# Substitutions in a nanobody modelled against a Nostocales toxin

The target was a toxin from Nostocales, possibly a single domain of it: MSRRCELTELADQDIFEVSVYVAQNLGVAAAQRFIDTINEKFQLLANSPGLGRSRLDLAPELRSFPVGKYIIFYRPISEGILVVRVLHGARDITSIFEAEQDS

The starting nanobody, numbered sequentially along the chain, was: QVQLVESGGGLVQAGGSLRLSCAASGFTGFVWRMEWYRQAPGKEREGVAFIRPGGHGTRYADSVKGRFTISRDNAKNTVYLQMNSLKPEDTAVYYCNVKIWSEENGLTNYWGQGTQVTVSA

This is the structural model for those sequences.
């Protein structure tokens, strides 16, 4: 059986917003491919949580893994991973994580 | 038009198993989230399980954890509920709920007609 892959509400919203953007600009088939690709990477990371690079500069136990123009931010958990965010690589990642810590 | 075809309900003795399915068709868009609800006579409809795209991010009602498993087949736009170790208290009408995004309608919920599950002692 595959190891667990949990998503925060923000990560779920991130993926939805990207999927809508892709559907509107590249078509529904492209949005479905994005969804399939990101979930394939989630399974990969859940099975091997150490694959991403450490991002202790942003938060404790946080790791990142690139997928195209986007970056998966996740934490290892006892039976897989918790996906924290999925963000475009051009965004100001540090400011995003600083704002979430203050919230 | 969006259609949801539910199947797999019926009568089963306590301790038995059933597998429900719900297939979504008739839309241009993508399926975002798929869920199962149930409603027993005289009770409020309650969430049973949900699953995010790609089969990850599942959640279950406490009363069914360890006995029920939700899964999905994105190629078929179909959600499944494997129900094991059934109890009389699981007797209810089971409904699928599917969240579909389309350019015309945005993110919209669609409900199935429901399928009866009856668990005899």
């Amino acid at each position: 059986m595959s190891r667990r892959c949990e998503l925060t509400e923000l990560a779920d919203q991130d993926i939805f917003e990207v999927s809508v953007y892709v559907a509107q600009n590249l078509g529904v088939a492209a949005a479905q491919r994005f969804i399939d690709t990101i979930n394939e990477k989630f399974q990969l990371l859940a099975n091997s949580p150490g694959l991403g690079r450490s991002r202790l500069d942003l938060a404790p136990e946080l790791r990142s893994f690139p997928v195209g123009k986007y970056i998966i931010f996740y934490r290892p958990i006892s039976e897989g991973i918790l996906v924290v965010r999925v963000l475009h690589g051009a965004r100001d990642i540090t400011s995003i994580f600083e704002a979430e810590q203050d919230s | 038009q969006v259609q949801l075809v539910e199947s797999g309900g019926g009568l089963v003795q306590a301790g038995g198993s059933l597998r429900l399915s719900c297939a979504a068709s008739g839309f241009t868009g993508f399926v975002w989230r798929m869920e199962w609800y149930r409603q027993a006579p005289g009770k409020e409809r309650e969430g049973v399980a949900f699953i995010r795209p790609g089969g990850h991010g599942t959640r279950y009602a406490d009363s069914v954890k360890g006995r029920f498993t939700i899964s999905r087949d994105n190629a078929k736009n179909t959600v499944y509920l494997q129900m094991n170790s059934l109890k009389p208290e699981d007797t209810a009408v089971y409904y699928c709920n599917v969240k579909i995004w389309s350019e015309e309608n945005g993110l919209t919920n669609y409900w199935g007609q429901g399928t009866q599950v009856t668990v005899s002692a």

Every structure and every effect on binding described here came from computation, not from experiment.

Round 1. G29Y+F30W+G54Q altered the starting design, the first template. In CDR1, G29 grazed target V28, and F30 lay against target S19, V20, A23, A31 and I35. In CDR2, G54 brushed target N39. The predicted verdict was much weaker binding. No reliable pose emerged, so there were no new contacts to inspect. All three side chains had grown, making crowding a possible cause.

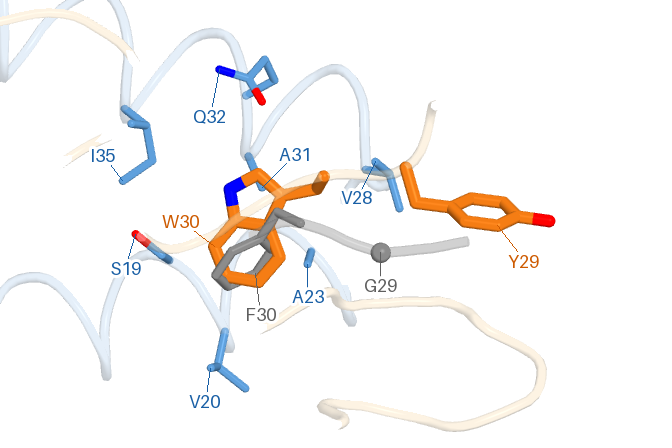
F30W and G29Y near target S19, V20, A23, V28, A31 and I35, with old side chains gray, new ones orange and target residues blue. Only one of the repeated predictions is pictured each time, with dashes for its possible hydrogen bonds; a bond that most other predictions lack is treated as absent in the text.

Round 2. R52Y+G54N changed G54 along with R52, a CDR2 arginine that formed salt bridges with target E9 and D12 and packed against target L7 and D12. Afterwards, the binder was predicted to bind more loosely. Y52 kept only the packing on D12, while N54 hydrogen-bonded to D12 and touched target L7 and F42. These additions probably could not repay the loss of a positive charge beside two carboxylates.

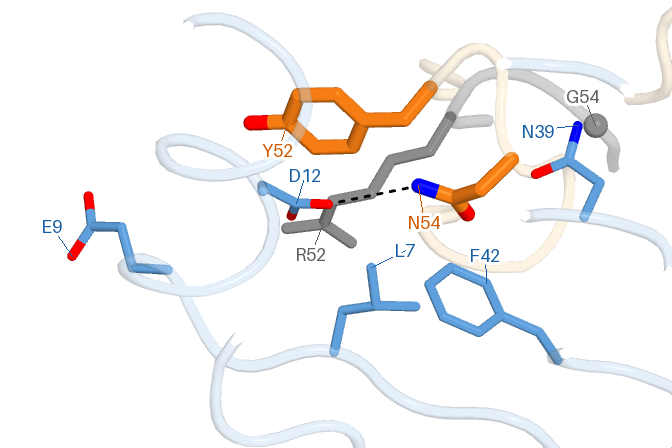
R52Y and G54N with target L7, E9, D12, N39 and F42.

Round 3. F30V+R52F+G54M replaced the ring lying on the target's helices, the arginine paired with its acids and the glycine beside its N39. The variant was flagged as probably far looser than the template. It could not be placed with confidence. Valine covers less surface than phenylalanine, and phenylalanine cannot form salt bridges, so two anchors may have weakened together.

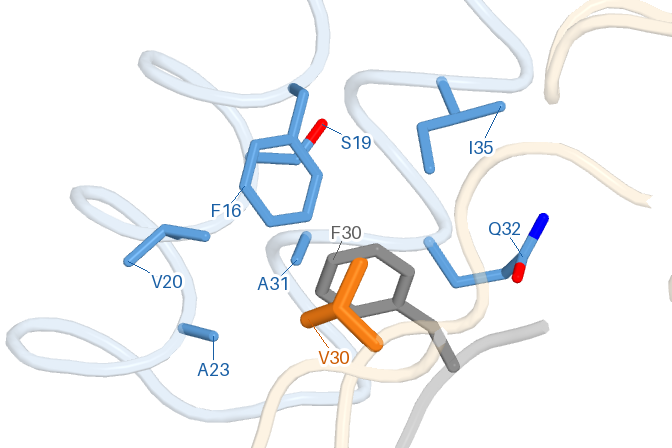
F30V with target F16, S19, V20, A23, A31 and I35.

Round 4. F30H+G54N again changed the binder's contacts with the patch around target A23 and with target N39. In the model, the pair seemed to diminish affinity greatly, leaving no dependable pose. G54N had allowed a pose in round 2, so suspicion fell on histidine, a smaller, more polar ring for a mostly nonpolar patch.

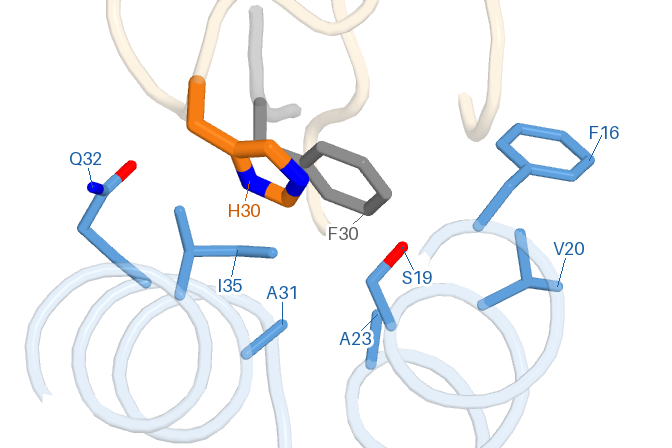
F30H with target F16, S19, V20, A23, A31 and I35.

Round 5. G54A+E103L added a methyl group to the glycine near target N39 and replaced a CDR3 glutamate that had no stable contact. Following this, the target was expected to be bound better, and the variant became the template. A54 packed against target F42, while L103 still had no stable partner. Binder W32 reached target I35, R52 hydrogen-bonded to the backbone of target L7, and the G55 backbone bonded to target N39, although binder H56 lost its packing on target N39 and Q43. Alanine may have settled CDR2 into a closer fit, but the two substitutions were not tested separately.

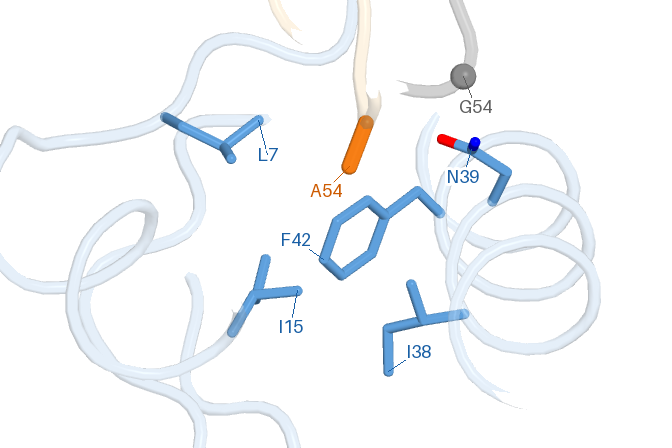
G54A with target L7, I15, I38, N39 and F42.

Round 6. P53F+A54K changed neighbours in CDR2: P53, whose backbone hydrogen-bonded to target N39, and A54, which rested on target F42. The predicted call was sharply reduced binding. F53 packed against target L7, I15, I35 and I38, but K54 only skimmed I35 and N39. The backbone bonds from binder positions 53 and 55 to N39 disappeared. Bulk had probably displaced the loop, at a cost that neither the new packing nor new salt bridges from binder R33 to target E9 and D12 covered.

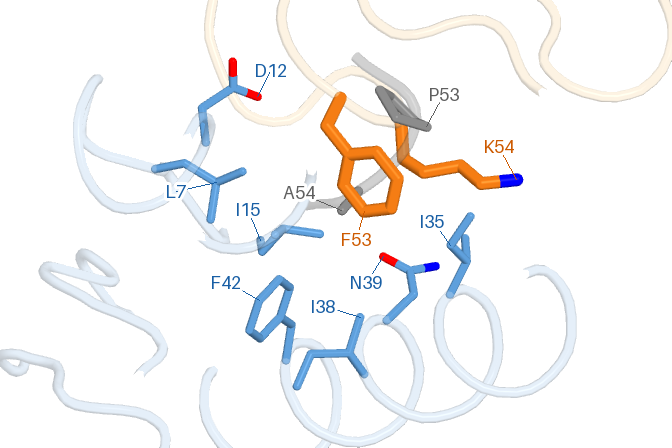
P53F and A54K with target L7, I15, I35, I38, N39 and F42.

Round 7. G29Y+L107R replaced the glycine at the edge of target V28 and a CDR3 leucine that packed on target F16. The computed verdict was far worse binding. Y29 still barely reached V28 and R107 still lay on F16, while two contacts gained in round 5, binder W32 with target I35 and binder R52 with the target L7 backbone, were lost. These modest shifts did not explain so large a drop.

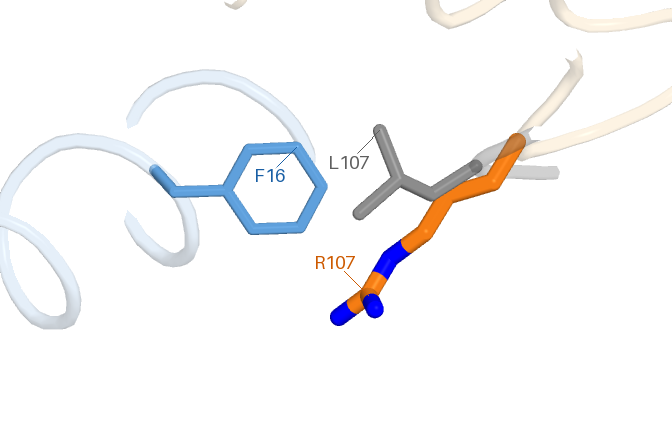
L107R with target F16.

Round 8. A54P+L107D changed the binder residues resting on target F42 and F16, respectively. After this, the binder was predicted to hold more loosely. Both contacts survived, and the P54 backbone bonded to target N39. However, binder H56 lost its packing on target R4 and its backbone pairing with target C5. Proline may have pulled CDR2 away from that strand, and aspartate was probably a poor partner for an aromatic ring.

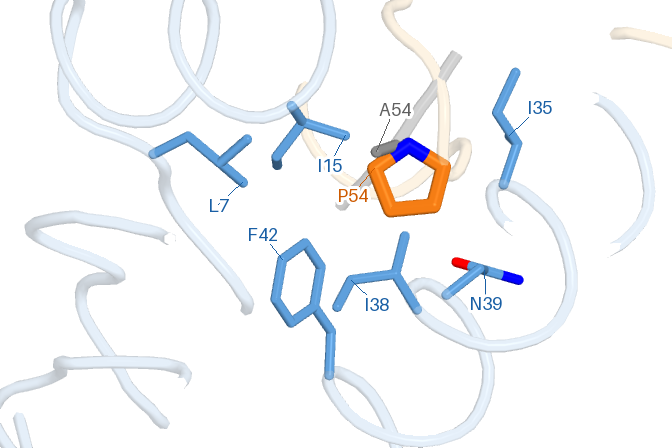
A54P with target L7, I15, I35, I38, N39 and F42.

Round 9. R52L+W101F replaced the salt-bridging arginine and a CDR3 tryptophan that covered target F16, V20, A23 and Q24. This pair was flagged as probably looser than the template. L52 merely packed on target D12, and F101 kept only V20. Binder L103 picked up A23 and Q24, but that apparently did not offset the missing charge and the smaller ring.

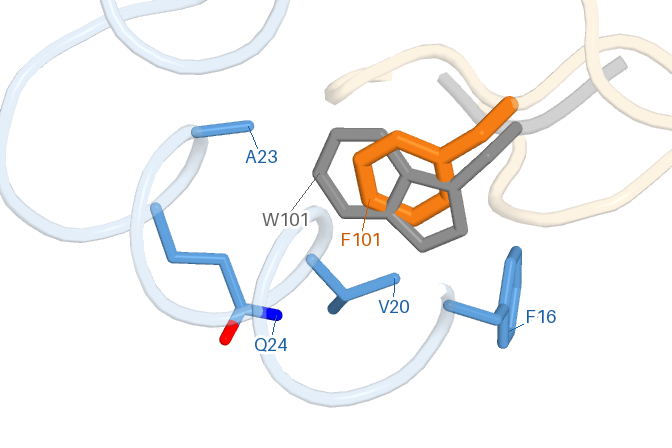
W101F with target F16, V20, A23 and Q24.

Round 10. F30Q+L107F changed two binder residues that both touched target F16, with F30 also spanning target S19, V20, A23, A31 and I35. The substitutions seemed to cut predicted affinity severely. No trustworthy pose was found. A flexible, polar glutamine was probably a poor replacement for a broad nonpolar ring, though F107 may also have contributed.

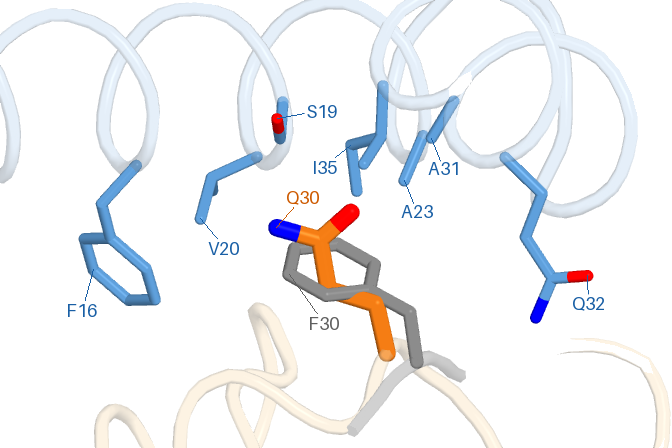
F30Q with target F16, S19, V20, A23, A31 and I35.

Round 11. T28I+F30M+G55Y altered F30, the CDR1 threonine that grazed target V28, and the CDR2 glycine whose backbone bonded to target N39. Following these changes, the target was expected to be bound far less well. I28 made no lasting contact, M30 kept only target S19, and Y55 just brushed target N39 and Q43. Binder P53 also lost its bond to N39, and R52 its salt bridge to target E9. Both loops appeared to have loosened, so even a nonpolar replacement for F30 had not preserved the fit.

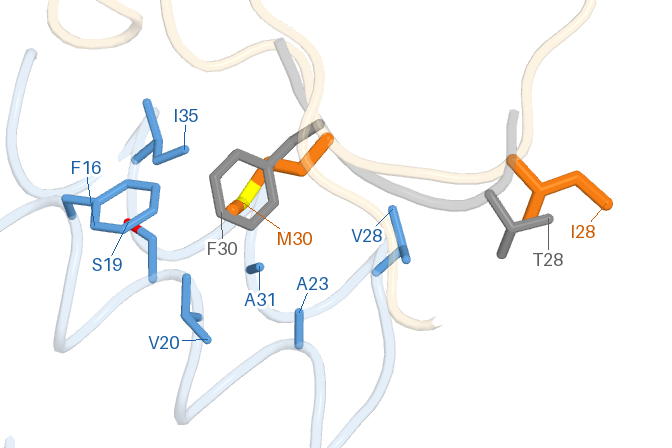
F30M and T28I with target F16, S19, V20, A23, V28, A31 and I35.

Round 12. R52P+L107R removed the arginine that held target L7, E9 and D12 and the leucine on target F16. The predicted call was a large loss of binding. P52 had no stable contact, while R107 stayed on F16. New hydrogen bonds from binder H56 to target Q43 and from binder G57 to the target C5 backbone apparently could not replace the salt bridges. An arginine moved to CDR3 did not restore them either.

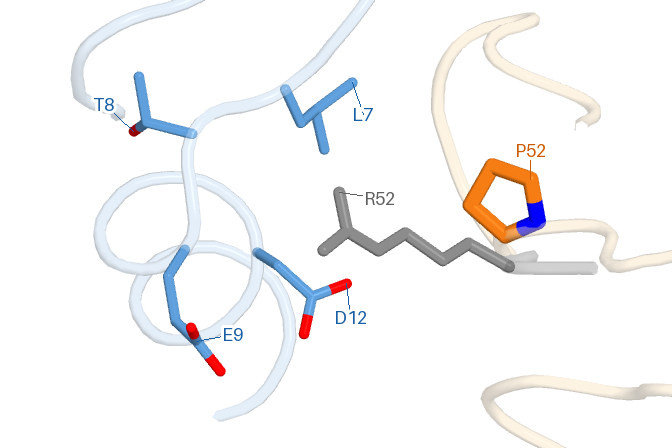
R52P with target L7, T8, E9 and D12.

Round 13. G29V+F30L changed the glycine beside target V28 and the adjacent ring on the target's helical face. The modelled verdict was much worse binding, with no convincing pose. Leucine kept the nonpolar character, so the flat shape of phenylalanine may have mattered. Alternatively, branched valine may have denied the loop a conformation open to glycine.

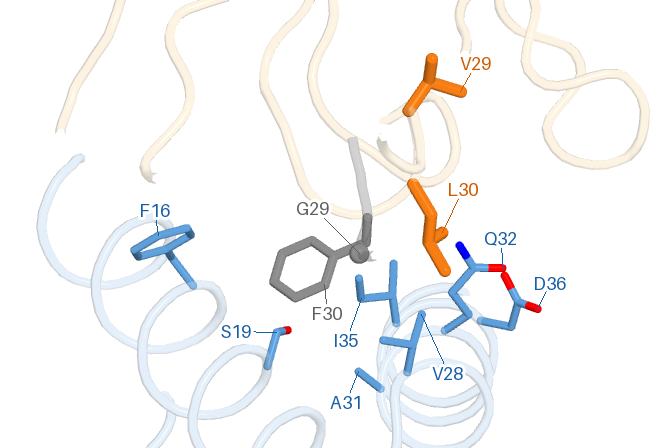
F30L and G29V with target F16, S19, V28, A31 and I35.

Round 14. G29S+R52L+A54N replaced the binder residues next to target V28, target E9 and D12, and target F42, in that order. Afterwards, the binder was expected to bind far more loosely. Its pose was unresolved. R52L had been compatible with a pose in round 9, so the other substitutions probably added to the cost of losing the charge.

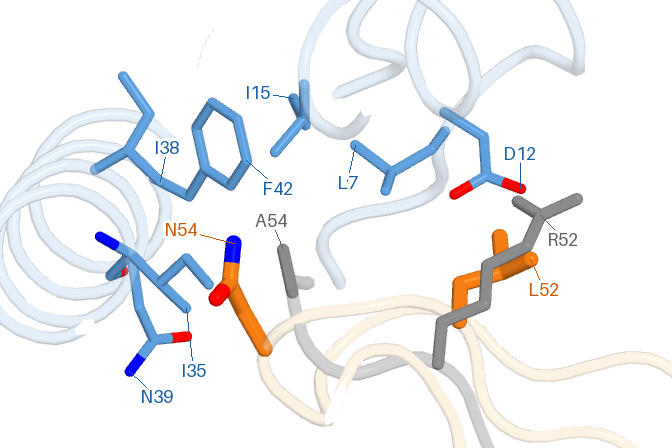
R52L and A54N with target L7, D12, I15, I35, N39 and F42.

Round 15. T28E+P53S+W101Y changed the threonine near target V28, the proline whose backbone bonded to target N39, and the tryptophan over target F16, V20, A23 and Q24. The variant was flagged as probably tighter, and it became the template. E28 remained peripheral, and S53 preserved the backbone bond. Y101 packed on F16, V20 and A23 and hydrogen-bonded to Q24, which the phenylalanine of round 9 could not do. Binder R33 gained a salt bridge to target D12, A54 shifted from target F42 to I15, and L103 took up A23 as F30 left it. The tyrosine hydroxyl was a plausible contributor, but no variant isolated it.

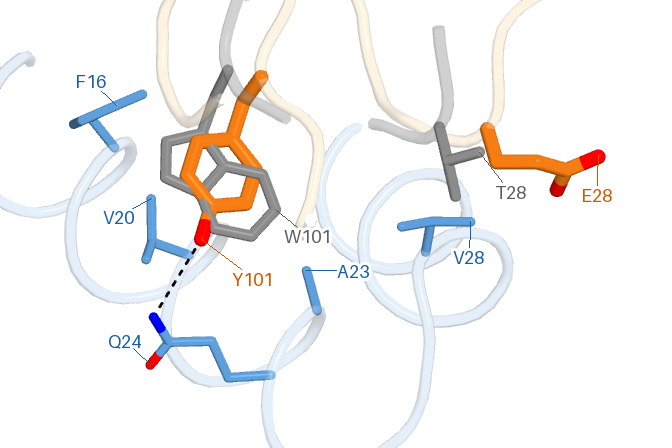
W101Y and T28E with target F16, V20, A23, Q24 and V28.

Round 16. G29N+S53F+L107H replaced the glycine near target V28, the serine bonded to target N39 and the leucine on target F16. Together they seemed to lower computed affinity drastically. No pose was reliable. As in round 6, phenylalanine at binder position 53 may have been too large, although the other two positions had also changed only in unfavorable variants.

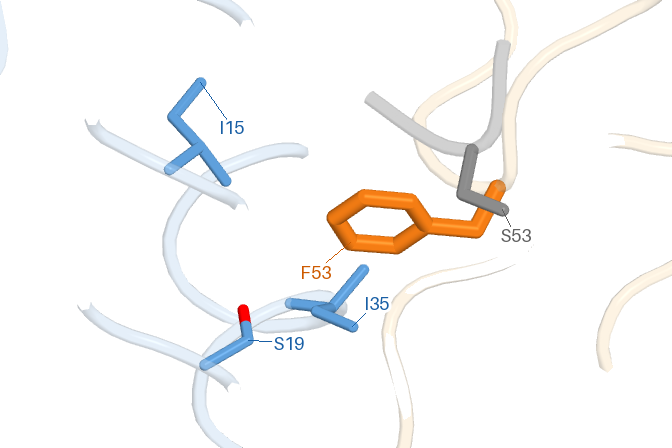
S53F with target I15, S19 and I35.

Round 17. F50R+N109S changed a CDR2 and a CDR3 residue, neither in steady contact with the target. Following this, the target was predicted to be bound about as well as by the template, which was retained. Neither new side chain engaged the target, which probably explained why even an added charge made little difference.

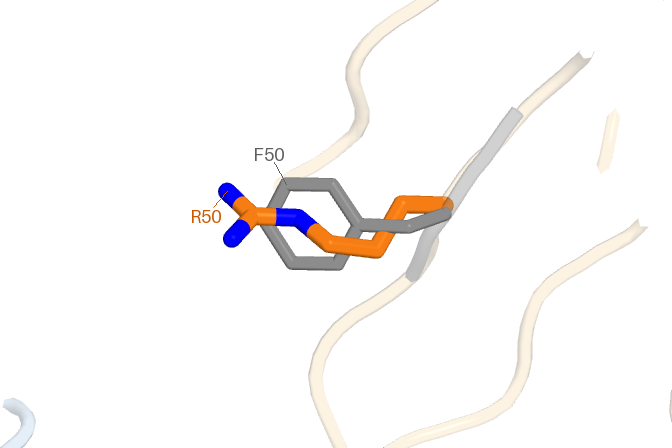
F50R, with no target residue close enough to be drawn.

The best design was that of round 15, carrying T28E+P53S+G54A+W101Y+E103L. It had a confidently modelled interface and better predicted binding than the start: QVQLVESGGGLVQAGGSLRLSCAASGFEGFVWRMEWYRQAPGKEREGVAFIRSAGHGTRYADSVKGRFTISRDNAKNTVYLQMNSLKPEDTAVYYCNVKIYSLENGLTNYWGQGTQVTVSA

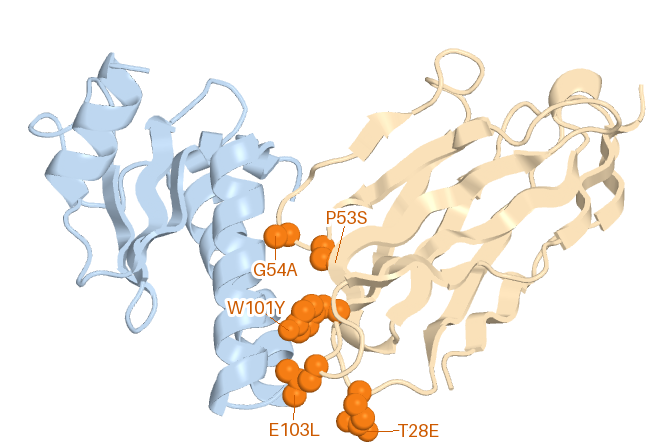
The whole final complex, with the target pale blue, the binder pale orange and side chains that differ from the start as orange spheres.

Since substitutions always came in groups, the preferences at single positions were inferences. On the target's helical face, the predictions favored aromatic and nonpolar cover. Binder F30 lay on target F16, S19, A31 and I35, and every variant replacing it fared far worse. Binder W32, never varied, covered target D12, I15, F16 and I35. Tyrosine suited binder position 101, packing while also bonding to target Q24, with L103 against target A23, Q24 and V28 and L107 against target F16.

At target E9 and D12, the predictions favored positive charge, supplied by binder R52 with help from R33 at D12. Near target N39 they favored a compact loop, with serine or proline at binder position 53, alanine at 54 and glycine at 55. This arrangement kept the backbone bonds to N39 and left binder H56 paired with the target strand at R4 and C5.

The changes to avoid, by these predictions, were replacing binder G29, F30 or R52, putting bulky side chains at 53 to 55, and exchanging L107 for a charged or aromatic residue. New contacts did not make up for disturbing the helical packing, the salt bridges or the backbone hydrogen bonds.